# Tuning a minibinder against the RimP C-terminal domain

The target is a protein from Aneurinibacillus migulanus that contains the C-terminal domain of the ribosome maturation factor RimP. The binding site combines a helix near its N-terminus with a strand near its C-terminus.

Target sequence: MGFKKAHMNRMSSVFQSHIGKNVKIKTKDRKIHEGYIEKIDNENVYVAVPRTKKAEKKIKTNGNRFRRRHFTSTVVPLTSIGAFWLD

Starting minibinder, 84 residues: SDKALRRAAKRITRRALRKVKPPSKEEVTKEVIKEVVKEMMSLAPFSDSDLAIIFNVIMDELDAYLGKPMLAGEFFEEAVEENQ

Predicted starting complex, target first:
Amino acid sequence: MGFKKAHMNRMSSVFQSHIGKNVKIKTKDRKIHEGYIEKIDNENVYVAVPRTKKAEKKIKTNGNRFRRRHFTSTVVPLTSIGAFWLD
Amino acid sequence: SDKALRRAAKRITRRALRKVKPPSKEEVTKEVIKEVVKEMMSLAPFSDSDLAIIFNVIMDELDAYLGKPMLAGEFFEEAVEENQ
């Protein structure tokens, strides 16, 4: 198996096993996406990115419901990802 | 072979991790990959399947060192290109 496939397979595996975890993704065009992994499919990872500094702080009550209103779902193509670090 | 390649890549990665002073996760990742690829490629030319093995070993050792999963395919690609 070649490098490109090994990279894609490993990335998909990590995202699939860490749904709901925080991640920092650096794309090949040097954009940074920081948020939590909502879901993944064969082409994209879907990251909930905070809209405001208030959303970046941990919500201690009713967090998931309020977190949805303070987050934007961002679609990140898997082929665009250069690196990522789970938190 | 594949076993020998994995063993060598693991040894070299662990050595690099002892030398690199980590200011951040990204910098540790980039510098370790750069150093390991440079040393490995000074030993022999590698096929694409060999590079996949080396890549996965480096990622495994970095995952263990950082304590959380990560991946840096672009840093690996850049390091390989620099040493061809």
């Amino acid at each position: 198996m070649g490098f490109k496939k090994a990279h894609m397979n490993r990335m998909s595996s990590v995202f699939q096993s860490h749904i709901g975890k925080n991640v920092k993704i650096k794309t090949k065009d040097r954009k940074i996406h920081e948020g939590y992994i909502e879901k993944i499919d064969n082409e994209n990872v879907y990251v909930a990115v905070p809209r405001t500094k208030k959303a970046e702080k941990k919500i201690k009550t009713n967090g998931n419901r309020f977190r949805r209103r303070h987050f934007t779902s961002t679609v990140v193509p898997l082929t665009s990802i250069g690196a990522f670090w789970l938190d | 072979s594949d076993k020998a390649l994995r063993r060598a890549a693991k040894r070299i990665t662990r050595r690099a991790l002892r030398k690199v002073k980590p200011p951040s996760k990204e910098e540790v990742t980039k510098e370790v990959i750069k150093e390991v690829v440079k040393e490995m490629m000074s030993l022999a030319p590698f096929s694409d399947s060999d590079l996949a093995i080396i890549f996965n070993v480096i990622m495994d050792e970095l995952d263990a060192y950082l304590g959380k999963p990560m991946l840096a395919g672009e840093f690996f690609e850049e390091a390989v290109e620099e040493n061809q």

All structures and changes in binding described here come from computation, not from experiment.

At the start, the binder's third helix lies against the target's Phe3, His7 and Arg10. Binder residues 69 to 74 run along the target's strand, making backbone hydrogen bonds to its Leu86, Phe84 and Gly82, while the binder's second helix meets target Lys26 and Trp85. Each step mutates the best design so far, called the incumbent, and is judged against it.

## Step 1: Phe75Asp

When Phe75Asp is modeled, the complex is about as stable as before. Phe75, in the binder's fourth helix, rests against target Trp85, whereas aspartate finds no lasting partner. Binder Glu26 also switches its salt bridge from target Lys26 to Lys24. The aromatic contact seems dispensable, and the incumbent stays.

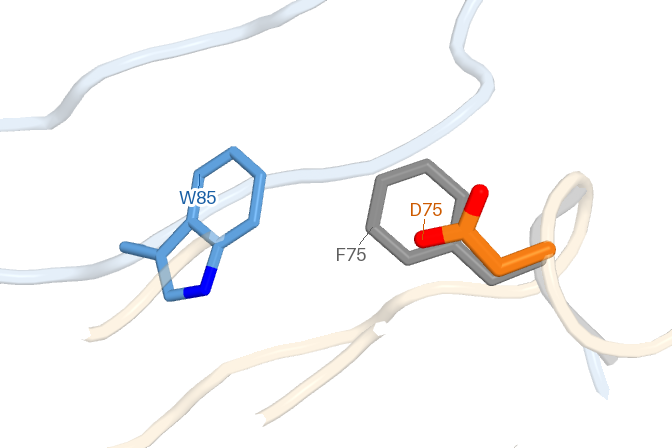
Phe75Asp beside target Trp85, with the old side chain in gray, the new one in orange and target residues in blue. The close-ups each come from a single predicted structure, whose polar contacts are dashed; a bond that most other predictions lack is treated as absent in the text.

## Step 2: Lys25Ser and Glu74Tyr

With Lys25Ser and Glu74Tyr, the binder likely ranks far below the incumbent. Lys25, in the second helix, grazes target residues 85 to 87, and serine grazes only Trp85. Tyrosine at 74, in the fourth helix, keeps the backbone bond to target Gly82 but loses glutamate's contact with target Lys28. These small shifts hardly explain so large a drop. Both mutations are discarded.

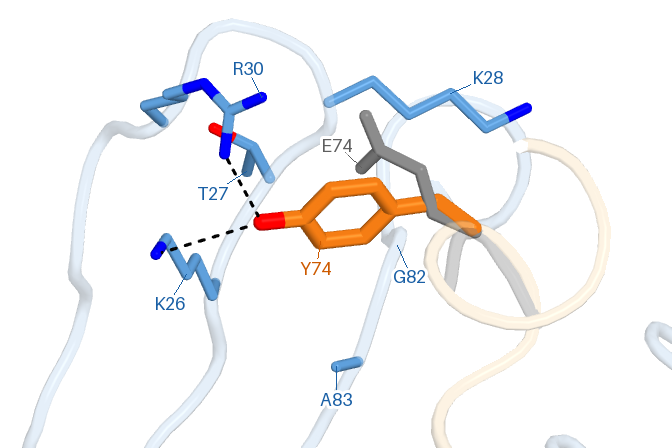
Glu74Tyr among target Lys26, Thr27, Lys28, Arg30, Gly82 and Ala83.

## Step 3: Leu71Ser

All told, the Leu71Ser variant is predicted to bind more strongly. Leu71, on the binder's strand, packs against target His7, Arg10, Met11 and Phe84. Serine gives up Met11 but hydrogen-bonds to His7 and preserves the backbone pairing with Phe84.

Nearby, binder Phe55 gains contacts with target Ala6 and Arg10, and binder Ala52 replaces Asp48 against target Gly2. A small polar side chain may let the target's helix settle more favorably while satisfying its histidine. This variant becomes the incumbent.

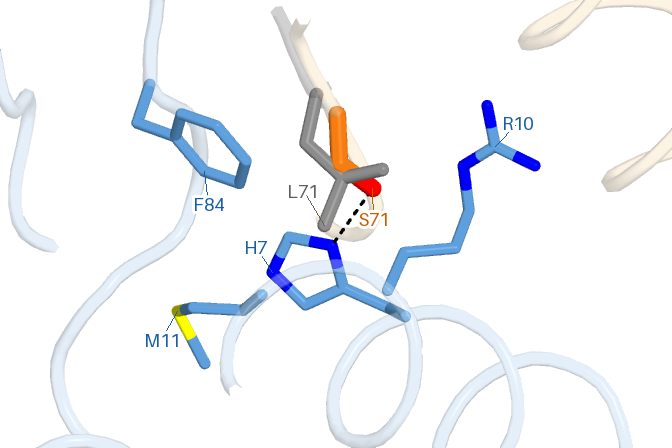
Leu71Ser with target His7, Arg10, Met11 and Phe84.

## Step 4: Lys30Glu and Asp63Asn

As a result of Lys30Glu and Asp63Asn, predicted affinity holds roughly steady. Position 30, in the second helix, has no stable target contact either way. In the third helix, neutral asparagine gives up Asp63's salt bridge to target Arg10. Binder Asp60 still pairs with that arginine, which may cushion the loss. The incumbent is unchanged.

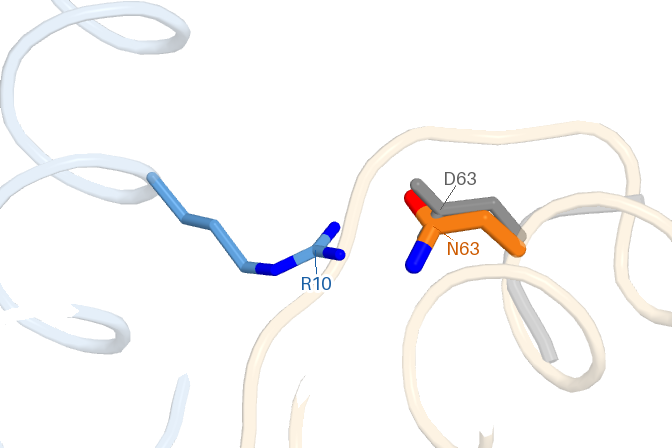
Asp63Asn next to target Arg10.

## Step 5: Ala52Gly and Glu74Gly

Modeling Ala52Gly with Glu74Gly leaves the complex's stability essentially unaffected. Removing the methyl group at 52, in the third helix, loosens the contact with target Gly2. Gly74 no longer reaches target Lys28, yet keeps the bond to target Gly82, which needs only the backbone. Neither side chain appears essential, and the pair is not adopted.

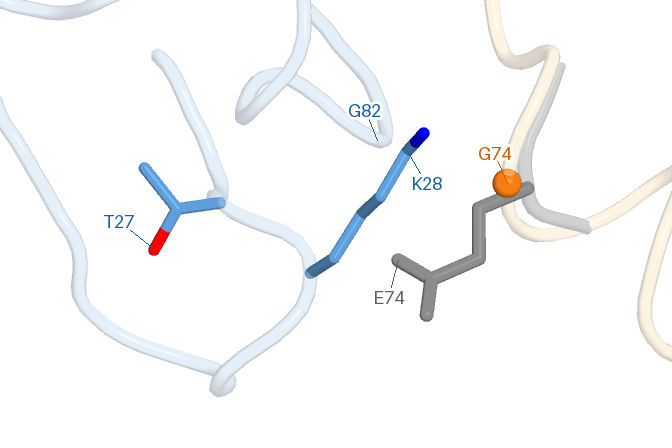
Glu74Gly near target Thr27, Lys28 and Gly82.

## Step 6: Glu26Asp and Leu51Val

With Glu26Asp and Leu51Val, the design is expected to rank below the incumbent. The shorter acid at 26 stays against target Trp85 but pairs with target Lys24 instead of Lys26. Val51, in the third helix, packs against target Met1 and Phe3, where leucine only brushed Phe3. The same exchange of lysines occurred without evident cost in step 1, so the cause is unclear. Neither mutation is kept.

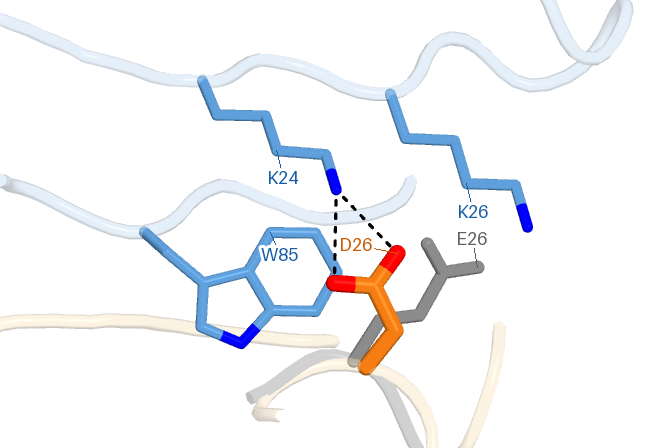
Glu26Asp with target Lys24, Lys26 and Trp85.

## Step 7: Val36Ala and Lys68Ser

Overall, the variant with Val36Ala and Lys68Ser binds more strongly in the prediction. Position 36, in the second helix, makes no steady contact with the target before or after. In the loop preceding the binder's strand, Lys68 lies against target Leu86 and Asp87. Serine lets go of Asp87 and hydrogen-bonds to the backbone of Leu86.

That bond could secure the end of the strand pairing, although Ala36 might contribute through the binder's own packing. The two cannot be credited separately, and both join Ser71 in the new incumbent.

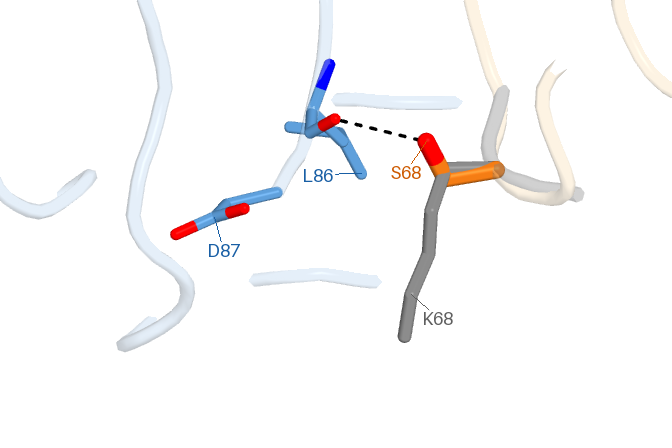
Lys68Ser beside target Leu86 and Asp87.

## Step 8: Leu66Asp and Ala72Glu

With Leu66Asp and Ala72Glu, predicted affinity falls sharply, and no reliable binding mode emerges. Leu66, in the third helix, lightly touches target Trp85, while Ala72, on the strand, skims target His7, Gly82 and Ala83. Placing charges at these nonpolar positions may disturb the fold or the strand pairing. The incumbent stays.

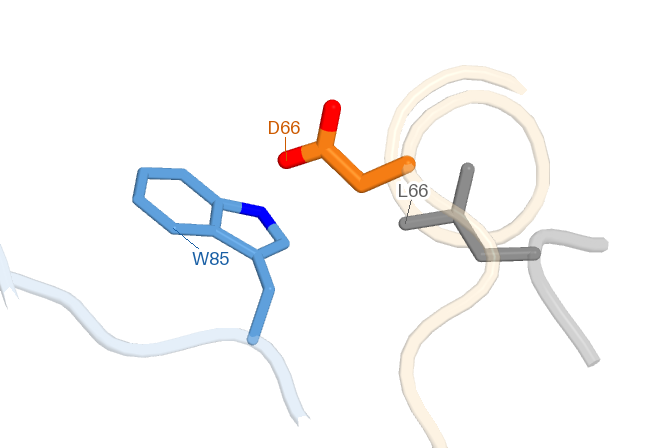
Leu66Asp near target Trp85, with the variant overlaid on the earlier design's pose.

## Step 9: Ser71Met

When Ser71Met is modeled, the complex is destabilized. Methionine restores leucine's contacts, including target Met11, but loses serine's hydrogen bond to target His7. The backbone of binder Gly73 also loses its bond to that histidine. Extra hydrophobic packing apparently fails to repay these polar interactions, so Ser71 remains.

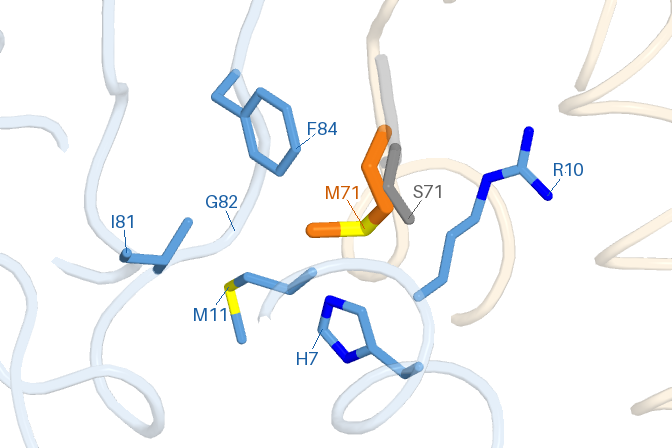
Ser71Met among target His7, Arg10, Met11, Ile81, Gly82 and Phe84.

## Step 10: Pro69Ala

With Pro69Ala, the binder probably ranks alongside the incumbent. Like proline, alanine at this loop position packs against target Val14 and Leu86 and makes a backbone hydrogen bond with Leu86. The ring itself seems unnecessary, but proline is retained.

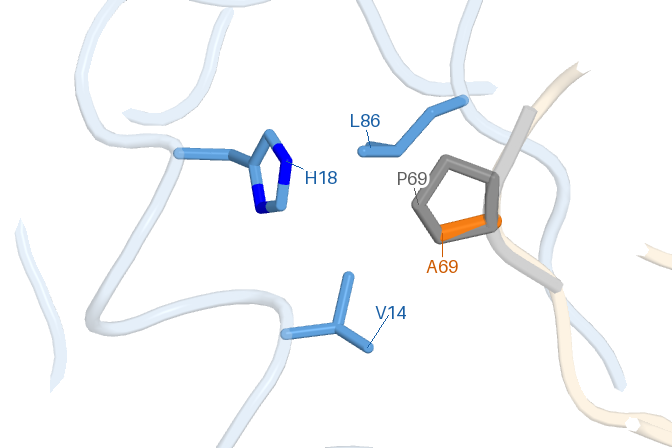
Pro69Ala with target Val14, His18 and Leu86.

## Step 11: Phe55Tyr and Pro69Asp

Taken together, Phe55Tyr and Pro69Asp are predicted to weaken binding greatly, leaving the binder without a dependable placement. Phe55, in the third helix, normally sits against target Phe3, Ala6 and His7, and Pro69 against target Val14 and Leu86. Both mutations bring polar groups into largely nonpolar contacts, and either could be responsible. Both are dropped.

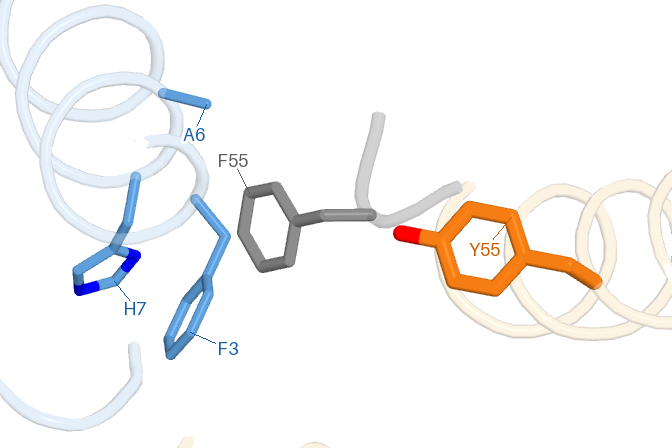
Phe55Tyr by target Phe3, Ala6 and His7, with the variant superimposed on the earlier design's pose.

## Step 12: Glu74Lys

After Glu74Lys, computed affinity barely moves. Lysine loses the contact with target Lys28 but keeps the backbone bond to target Gly82. Since glycine is tolerated too, charge seems to matter little here. Step 2's drop may therefore reflect tyrosine's bulk or the accompanying Lys25Ser. Glu74 stays.

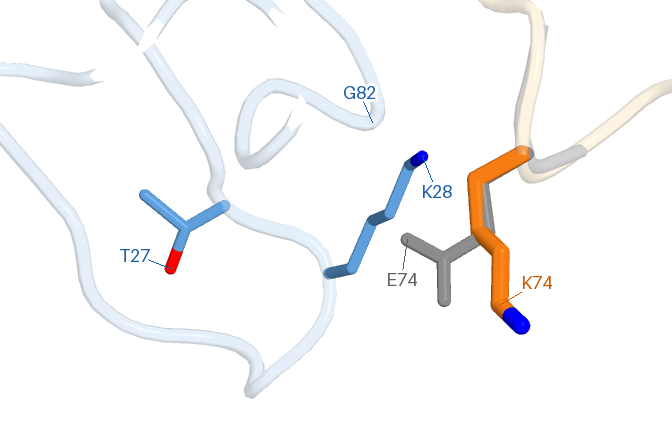
Glu74Lys near target Thr27, Lys28 and Gly82.

## Step 13: Pro69Val

In the model, Pro69Val greatly destabilizes the complex. The binder adopts a different pose, in which Val69 has no persistent target contact, forfeiting proline's packing on target Val14 and Leu86 and its backbone bond. Because alanine fits, valine's branching next to the backbone may be what this site cannot accommodate. The incumbent is retained.

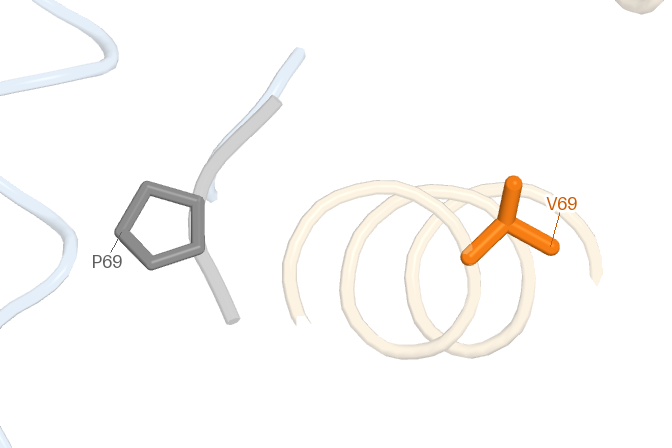
Pro69Val with the old binder laid onto the new pose, where no target residue is near enough to draw.

## Step 14: Asp63Glu

With Asp63Glu, the design likely ranks level with the incumbent. The longer acid preserves the salt bridge to target Arg10. Together with the asparagine in step 4, this suggests a permissive position. Asp63 is kept.

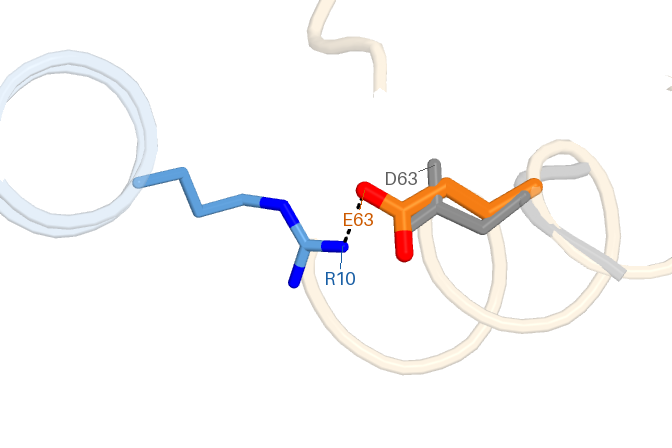
Asp63Glu next to target Arg10.

## Step 15: Phe55Val and Ala72Arg

All told, the variant with Phe55Val and Ala72Arg is expected to bind far more weakly, and its position on the target is uncertain. Valine removes the ring that covers target Phe3, Ala6 and His7, while arginine puts a long, charged chain beside target Gly82 and Ala83. Lost packing and crowding are both plausible causes. Neither mutation is carried forward.

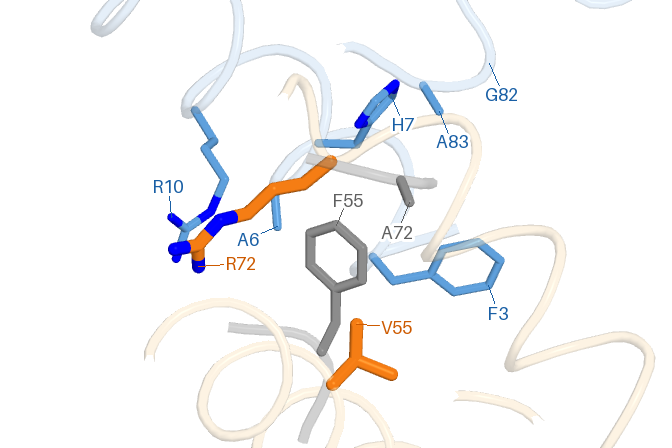
Ala72Arg and Phe55Val with target Phe3, Ala6, His7, Arg10, Gly82 and Ala83, the variant overlaid on the earlier design's pose.

## Step 16: Leu51Phe

Following Leu51Phe, predicted affinity holds. Phenylalanine, like leucine, only brushes target Phe3, so the larger side chain adds no substantial packing. The incumbent stays.

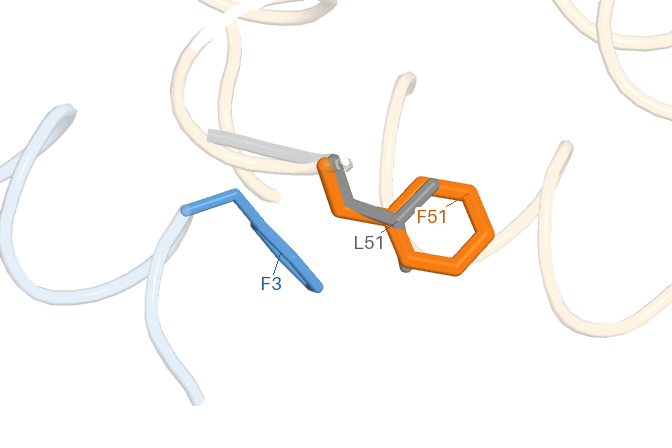
Leu51Phe near target Phe3.

## Step 17: Phe75Trp

When Phe75Trp is modeled, the complex becomes less stable. Tryptophan still packs against target Trp85, while binder Ser68 loses its packing on target Leu86. That contact also disappears harmlessly in step 14, so it explains little. Given that aspartate was tolerated at 75, excess bulk is a possible cause. Phe75 remains.

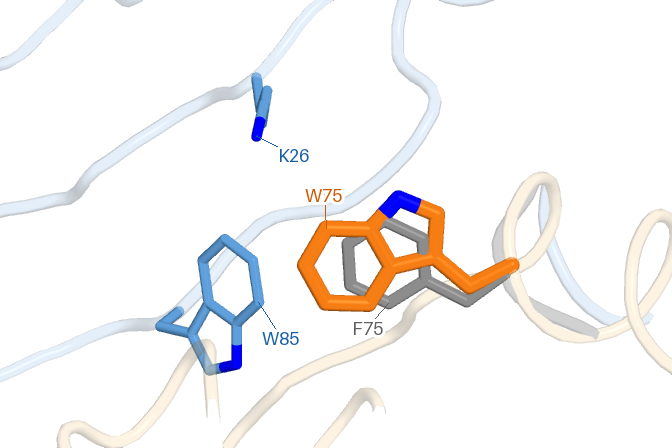
Phe75Trp beside target Lys26 and Trp85.

## Step 18: Ser71Leu

With Ser71Leu, the binder likely ranks below the incumbent. Restoring leucine recovers the contact with target Met11 and sacrifices the hydrogen bond to target His7. Binder Phe55 and Pro69 also lose target Ala6 and Val14, respectively. This reversal supports the reading of step 3, and serine stays.

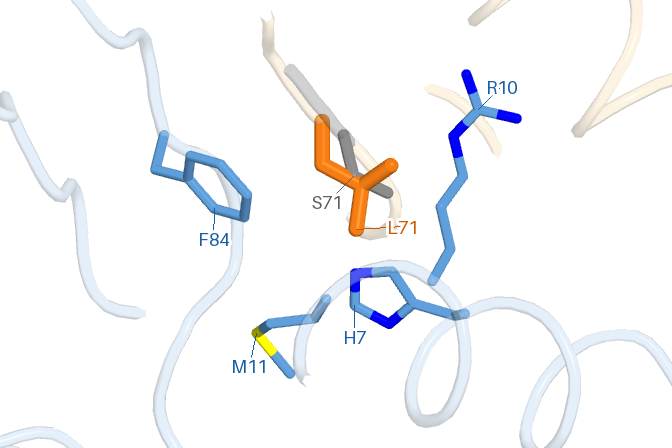
Ser71Leu with target His7, Arg10, Met11 and Phe84.

## The resulting design

The best design is the incumbent from step 7, carrying Val36Ala, Lys68Ser and Leu71Ser. It is predicted to bind far better than the starting design, with a confidently modeled interface.

Final sequence: SDKALRRAAKRITRRALRKVKPPSKEEVTKEVIKEAVKEMMSLAPFSDSDLAIIFNVIMDELDAYLGSPMSAGEFFEEAVEENQ

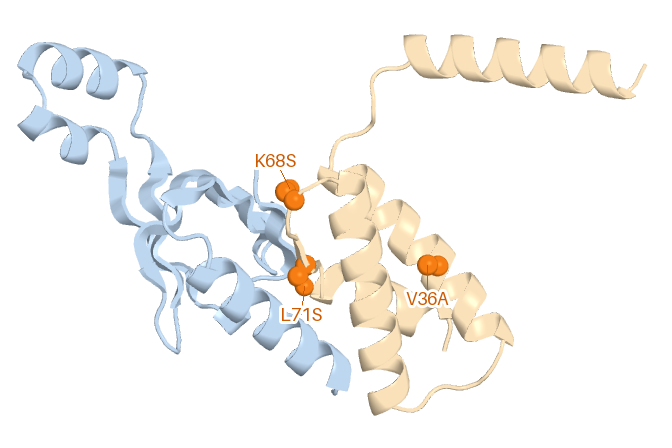
The whole final complex, with the target in pale blue, the binder in pale orange and side chains that differ from the start as orange spheres.

## What this target wants

The predictions favor a binder whose backbone pairs with target Gly82, Phe84 and Leu86. Within that stretch, the clearest preference is for a small hydrogen-bonding side chain at binder position 71, facing target His7: serine outperforms both leucine and methionine. Position 69 suits proline or alanine against target Val14 and Leu86. Ser68, which bonds to the target's backbone, is favored in combination with Ala36.

Around this core, the favored design holds binder Phe55 against the target's helix, Asp60 and Asp63 at target Arg10, and Lys25, Glu26 and Thr29 around target Trp85. Binder positions 63 and 74 allow some changes of charge and length.

The predictions argue against valine at 69, tryptophan at 75 and large hydrophobic residues at 71. Replacing Phe55, or putting a charge at 66, 69 or 72, also looks risky, although those mutations appear only in pairs and their individual effects remain unknown.